A binder for this site on a bacterial DUF2442 domain-containing protein faced a mixed chemical problem. Aromatic and aliphatic side chains, which favor burial, lay beside acidic ones, which are costly to take out of water without a polar partner.

Target sequence: MNHPIYQVRAVEIVEPYTLRVRFTDNTEQVVYLKPVLAGELYGPLLDLKLFNQVAVDSEIRTVVWPNGADFDPATLHDWPQHKDAFAARAREWERISA

Starting nanobody sequence: DVQLVESGGGLVQPGGSLRLSCAASGFTFSVYSMGWFRQAPGKEREFIGAIHRKLGTTYYAVSEKGRFTISRDNSKNTLYLQMNSLRPEDTAVYYCAASLGIQEVNPLWLPSGYWGQGTLVTVSS

A model of the two together, with the target as the first chain:
Amino acid sequence: MNHPIYQVRAVEIVEPYTLRVRFTDNTEQVVYLKPVLAGELYGPLLDLKLFNQVAVDSEIRTVVWPNGADFDPATLHDWPQHKDAFAARAREWERISA
Amino acid sequence: DVQLVESGGGLVQPGGSLRLSCAASGFTFSVYSMGWFRQAPGKEREFIGAIHRKLGTTYYAVSEKGRFTISRDNSKNTLYLQMNSLRPEDTAVYYCAASLGIQEVNPLWLPSGYWGQGTLVTVSS
């Protein structure tokens, strides 16, 4: 099974926890990430000082944070289709870890 | 073409051990995070654990921590799952997956990742 291959060209913070992501095919998506920030790797991104350090890594061509967190470009491209499932998993993670 | 091919499944007795492999091709292995999932008959696919592409840090489902170990060998483009102290409840089809976004219990793999065809593990007397 193949999934579409997307590459992130640029990222911009447009509101707290909110990214505008532009892809190399000239499409873009705005993603609100706060509801999915849970767990050891993604939970620290709730601190906006860390969240705001997001950048595009030219080797893997997606958004990355200094602690190693990242997202698959296709997930970001189709974010409206995925956001509720990811938020539900983040809530489940917090419940198990509490 | 991207391919993930699991192998090493089979019949094993309770208390036994088994090592699964996932051979990857068609993409730059070292830049993808890799994970293991399983699906028992009649159940939803269950996250087992993952290994981060850059950090090499492993993450496991809380319930399986301690019995299973994930590793990768980038020189062989291969992901491994070492399973110890196996129980009949571990009987399932085991899948490997590749993706750039990992949360420890996150379903990132399902809609936007690459998946293997699976290898069957049966734990039975």
């Amino acid at each position: 099974m193949n999934h579409p291959i997307y590459q992130v060209r640029a990222v911009e913070i447009v509101e707290p926890y909110t990214l505008r992501v532009r892809f190399t095919d000239n499409t873009e998506q705005v993603v609100y990430l706060k509801p999915v920030l849970a767990g050891e790797l993604y939970g620290p991104l709730l601190d906006l000082k860390l969240f705001n350090q997001v950048a595009v890594d030219s080797e893997i061509r997606t958004v990355v944070w200094p602690n190693g967190a990242d997202f698959d470009p296709a997930t970001l491209h189709d974010w409206p289709q995925h956001k509720d499932a990811f938020a539900a998993r983040a809530r489940e993670w917090e419940r198990i870890s509490a | 073409d991207v391919q993930l091919v699991e192998s090493g499944g089979g019949l094993v007795q309770p208390g036994g051990s088994l090592r699964l492999s996932c051979a990857a091709s068609g993409f730059t292995f070292s830049v993808y995070s890799m994970g293991w999932f399983r699906q028992a008959p009649g159940k939803e696919r269950e996250f087992i654990g993952a290994i981060h592409r850059k950090l090499g840090t492993t993450y496991y489902a809380v319930s399986e921590k301690g019995r299973f170990t994930i590793s990768r060998d980038n020189s062989k483009n291969t992901l491994y799952l070492q399973m110890n102290s196996l129980r009949p409840e571990d009987t399932a089809v085991y899948y490997c997956a590749a993706s750039l976004g990992i949360q420890e219990v996150n379903p990132l793999w399902l809609p936007s990742g690459y998946w293997g065809q699976g290898t069957l593990v049966t734990v039975s007397s």

Nothing was measured in a lab: every structure was predicted, and every effect was judged from the computed interface. Residues are numbered sequentially along each chain, not by an antibody scheme. All substitutions were in the binder, and each mutant was compared with the parent, the best design up to that point.

The first mutant, L100→P + Q103→F + P107→L, altered the CDR3 loop of the starting design, which had no reliable docking position from which to read contacts. The combination was expected to help and became the parent. F103 lay among target V36, Y42, F71, T75 and F86, with a backbone hydrogen bond to Y42, while P100 met target D72 and L107 met target R89. Filling that largely hydrophobic pocket plausibly anchored the loop, though no substitution was tested alone.

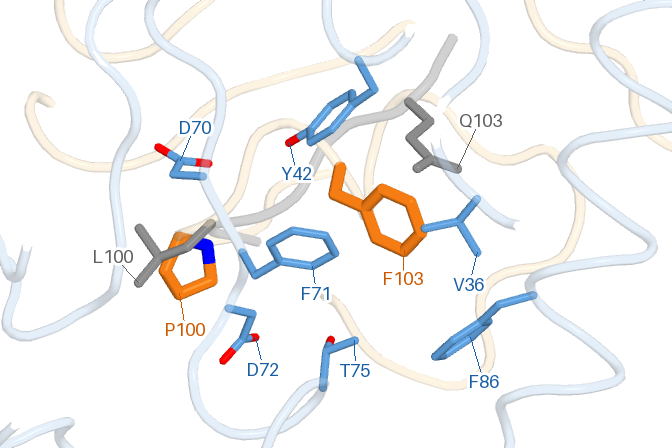
Q103→F and L100→P near target Y42, F71, D72 and F86, with old side chains gray, new ones orange and target residues blue. The close-ups each come from a single predicted structure, whose polar contacts are dashed; some don't hold up in repeat predictions, and the text doesn't count them.

F103→Y + W109→E + S112→Y changed the pocket residue, a tryptophan resting on target R89, and a serine grazing target H3. It was predicted to be very harmful. The nanobody could no longer be placed reliably, so a buried hydroxyl and the loss of the tryptophan were only possible causes.

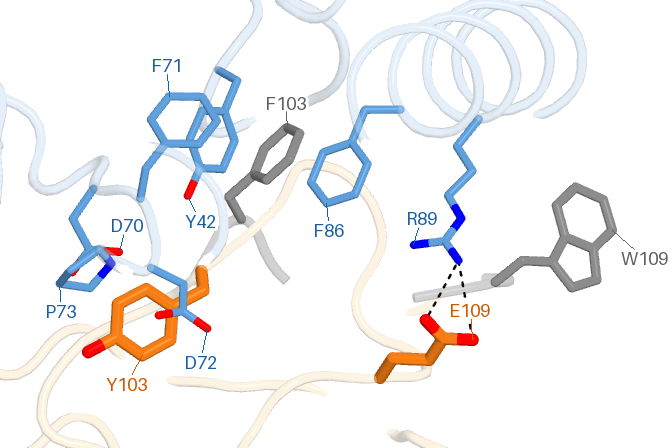
F103→Y and W109→E with target Y42, F71, F86 and R89.

In Y59→W + F103→V + Y114→S, the pocket residue changed along with CDR2's Y59, which touched target E40 and L41, and Y114, which touched target H3. This set was expected to hurt. No dependable complex emerged; valine may have been too short for the pocket, but either lost tyrosine could also have mattered.

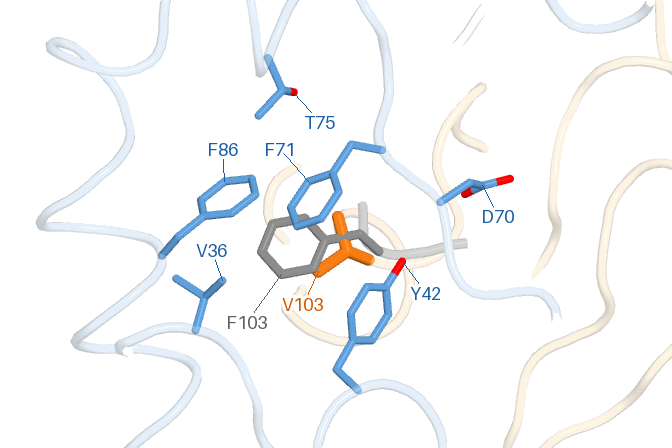
F103→V with target V36, Y42, F71 and F86.

R53→I + F103→W enlarged the pocket residue and replaced a CDR2 arginine that lay on target I60 and formed a salt bridge with D70. The predicted harm was large. Docking was again uncertain, leaving crowding and the lost charge pair as unresolved explanations.

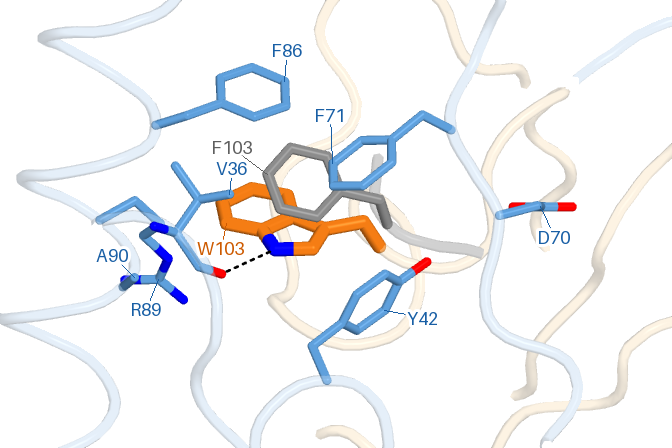
F103→W with target Y42, F71, F86 and A90.

N106→L + S112→G replaced two lightly engaged CDR3 residues: N106 brushed target Y42 and W93, and S112 brushed H3. The pair was expected to help greatly and was carried forward. L106 and L107 both now leaned on target W93, which lost its contact with the binder's framework F47, while G112 only skimmed the target. Covering the indole with leucines was a likely benefit, although glycine's flexibility may have contributed.

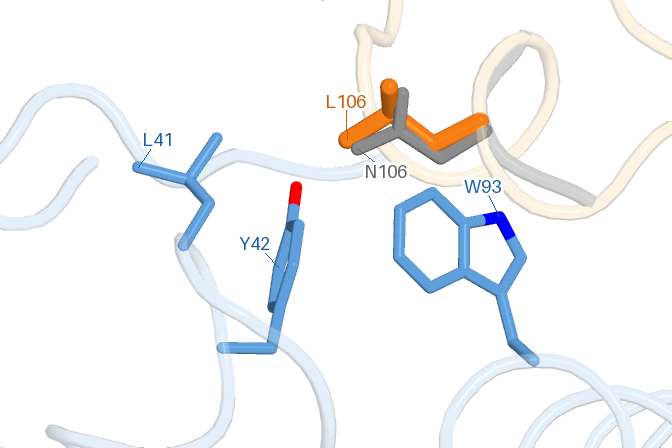
N106→L with target L41, Y42 and W93.

Next came L107→W + G113→L. L107 sat against target F86, R89 and W93, and G113 lightly touched H3 and D72. This mutant was predicted to hurt badly. W107 kept F86 and R89 but lost W93, and L113 found no stable partner, suggesting that one or both bulkier residues fitted poorly.

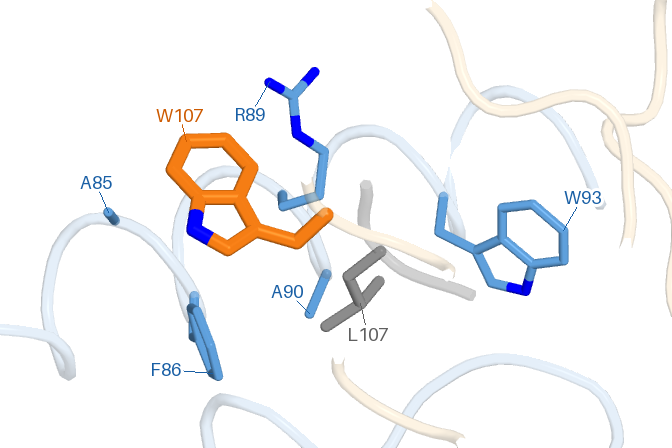
L107→W with target F86, R89 and W93.

P111→S removed a CDR3 proline that rested on target H82. On its own, it was predicted to be harmful. Serine made no lasting target contact, so the proline ring probably supplied useful packing, and perhaps loop rigidity too.

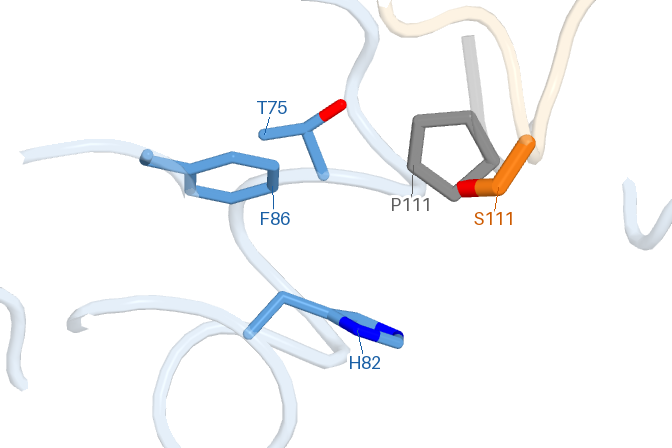
P111→S with target T75, H82 and F86.

R53→Y + E104→T + P111→Y changed that proline, the salt-bridging arginine, and a CDR3 glutamate. E104 lay against target F86 and hydrogen-bonded to T75 and the backbone of D72, despite D72's like charge. Together the substitutions were expected to hurt severely. Y53 kept target I60 without the salt bridge, T104 bonded to D72 but lost T75 and F86, and Y111 spread over H3, A74 and H82 and bonded to D78. The new contacts apparently did not repay those lost.

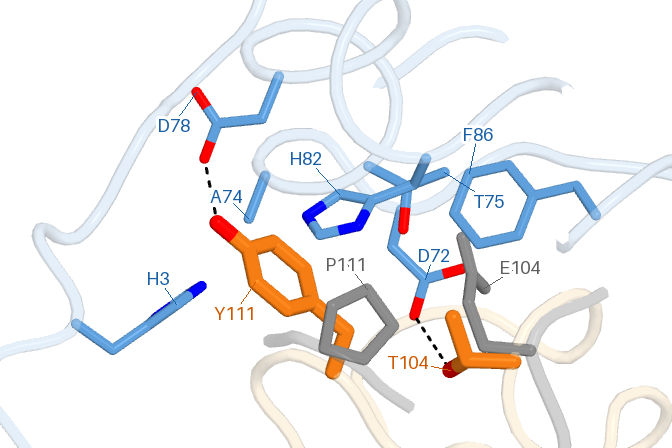
E104→T and P111→Y with target D72, T75, D78 and H82.

With E104→H + G113→L, the same hydrogen-bonding glutamate was exchanged alongside the glycine near target H3. The prediction was strongly harmful. No trustworthy placement remained to explain why, and both positions had otherwise been changed only in combinations.

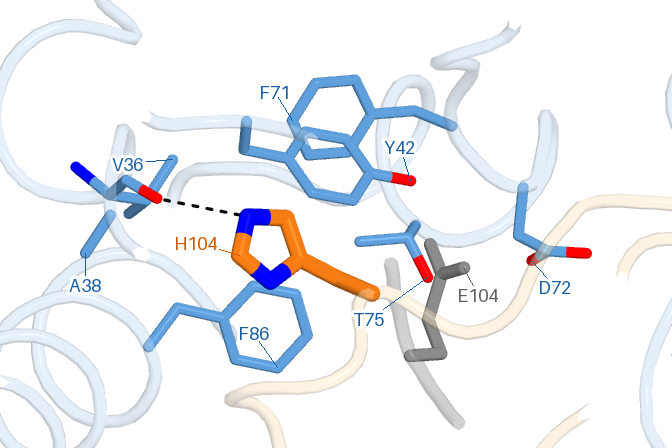
E104→H with target F71, D72, T75 and F86.

F103→L swapped the ring among target V36, Y42, F71 and F86 for an aliphatic branch. It was predicted to be harmless but no improvement, so the parent kept F103. Leucine reached the same residues and preserved the backbone bond to Y42, implying that hydrophobic fit mattered more than aromaticity.

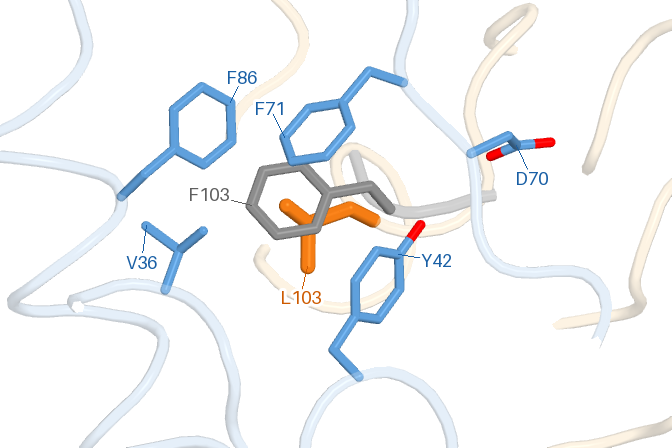
F103→L with target V36, Y42, F71 and F86.

W109→L shrank the CDR3 residue lying on target F86 and R89. This substitution was predicted to be helpful and joined the parent. L109 settled on target A85 and F86, while binder S99 gained a hydrogen bond to D72 and P111 reached target T75. The smaller side chain may have let the loop seat more closely.

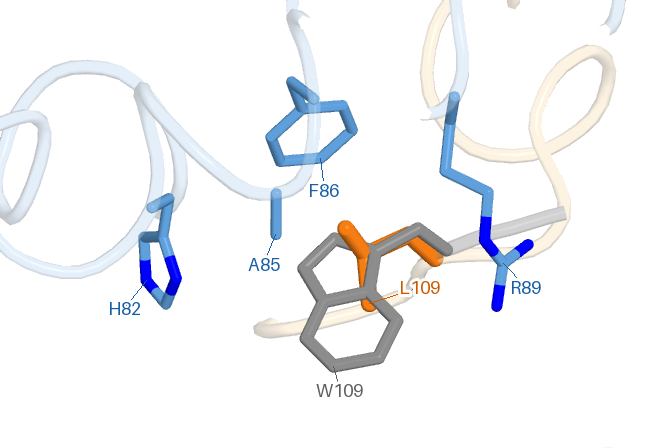
W109→L with target H82, A85, F86 and R89.

P100→I + G101→S altered a proline on target D72 and a glycine skirting D70, F71 and D72. The pair was expected to hurt considerably. I100 moved to target I60 and S101 hydrogen-bonded to D70 and F71, but binder K54 lost its salt bridge to D57 and binder E104 came close to the like-charged D72. Making room for the new side chains may have displaced the loop.

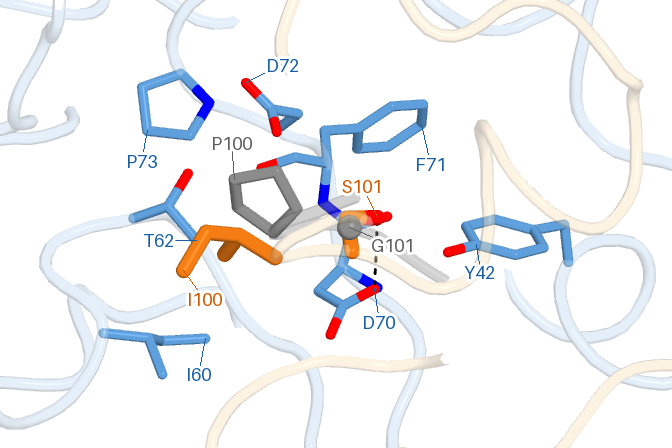
P100→I and G101→S with target I60, D70, F71 and D72.

G101→I + G113→E + Y114→H changed that glycine plus both residues holding target H3, G113 by a backbone hydrogen bond and Y114 by packing. Substantial harm was predicted. I101 pressed on target D70, D72 and P73, but E113 and H114 had no steady partners, and binder R53 traded D70 for D57 and E59. Either releasing H3 or crowding D70 could have been responsible.

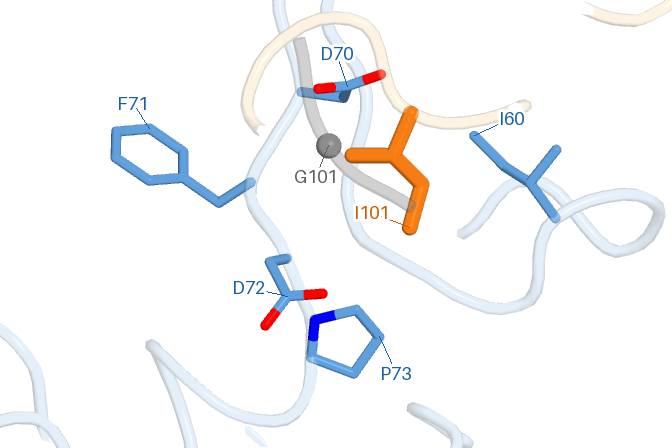
G101→I with target D70, F71, D72 and P73.

S99→G deleted the CDR3 hydroxyl that bonded to target D72. This small change was expected to hurt greatly. G99 made no steady contact, binder E104 sat near D72's negative charge, and L106 slipped off target W93. The serine probably both satisfied the carboxylate and held the loop in register.

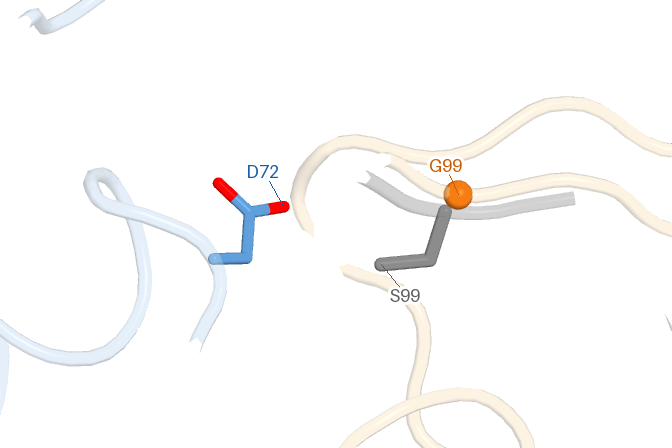
S99→G with target D72.

In P100→L + L108→G, the proline on target D72 returned to leucine, and a leucine that hardly reached target R89 was trimmed away. The mutant was expected to help, and it became the parent. L100 lay on target D72 and P73 and made a backbone hydrogen bond to D72, while G108 stayed peripheral. Leucine has the backbone NH that proline lacks, but so did isoleucine in the earlier pair, and the share owed to G108 was unknown.

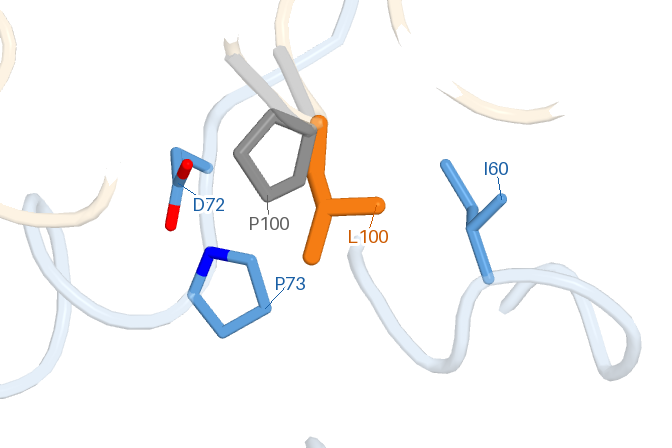
P100→L with target I60, D72 and P73.

L55→H changed a CDR2 residue in slight contact with target N67 and G68. Its predicted effect was neutral, and the parent stood. H55 merely brushed G68, consistent with an edge position contributing little.

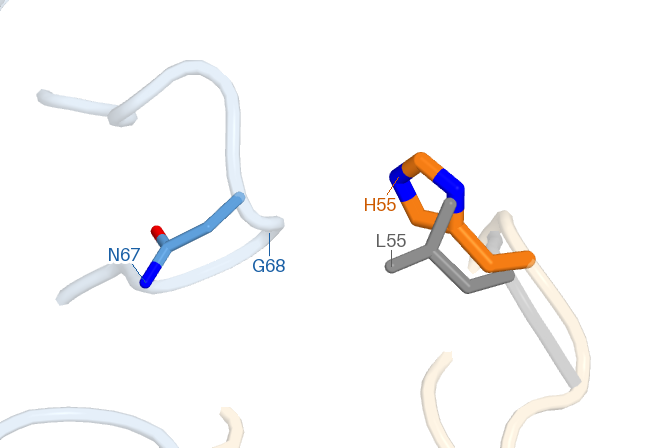
L55→H with target N67 and G68.

T58→F + G101→I enlarged a CDR2 threonine grazing target S97 and A98, and the glycine beside target D70 to D72. This was predicted to be highly harmful. F58 remained marginal, whereas I101 pushed against target T62, D70 and D72, and binder R53 again lost D70. That recurrence suggested that bulk at 101 disturbed the salt bridge.

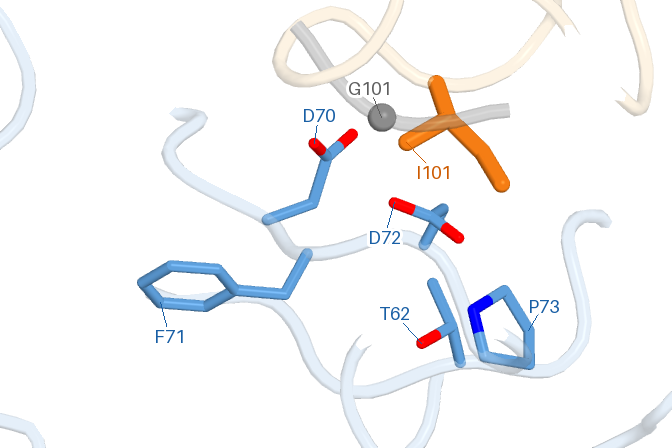
G101→I with target T62, D70, F71 and D72.

F103→R + G113→L replaced the pocket phenylalanine, by now also touching target W93, and the glycine bonded to target H3. These were expected to hurt sharply. R103 hydrogen-bonded to the backbone of target V36 but gave up packing on V36 and W93, and L113 lost H3. Burying a charge and breaking that bond were both plausible costs.

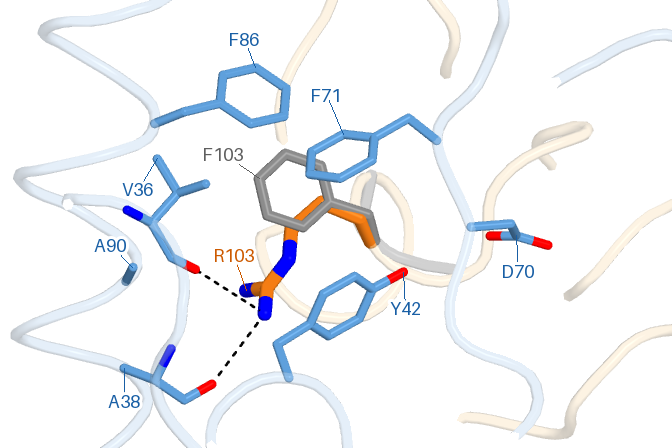
F103→R with target V36, Y42, F71 and F86.

The best design overall was the parent formed by P100→L + L108→G. It differed from the start by Q103→F + N106→L + P107→L + L108→G + W109→L + S112→G, and its predicted interface was confident and far better.

Final sequence: DVQLVESGGGLVQPGGSLRLSCAASGFTFSVYSMGWFRQAPGKEREFIGAIHRKLGTTYYAVSEKGRFTISRDNSKNTLYLQMNSLRPEDTAVYYCAASLGIFEVLLGLLPGGYWGQGTLVTVSS

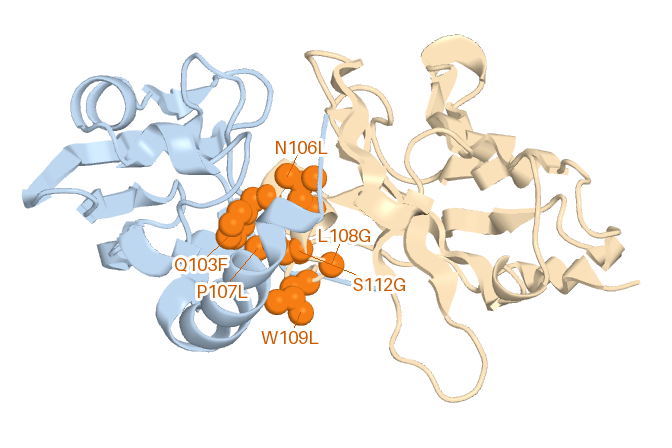
The final complex, with the target pale blue, the binder pale orange, and side chains differing from the start as orange spheres.

The predictions favored an interface carried by CDR3. Its hydrophobic part had phenylalanine or leucine at 103 in the target's V36, Y42, F71 and F86 pocket, leucines at 106, 107 and 109 along the helix from A85 to W93, and proline at 111 against H82. Its polar part had binder S99, E104 and the L100 backbone bonding around target D72, supported by CDR2's R53 paired with D70. The predictions argued against losing the S99 hydroxyl or the P111 ring. On the weaker evidence of combined substitutions, they also favored keeping glycine at 101 and 113, and avoiding tryptophan at 107 and charged, polar, oversized or very short side chains at 103.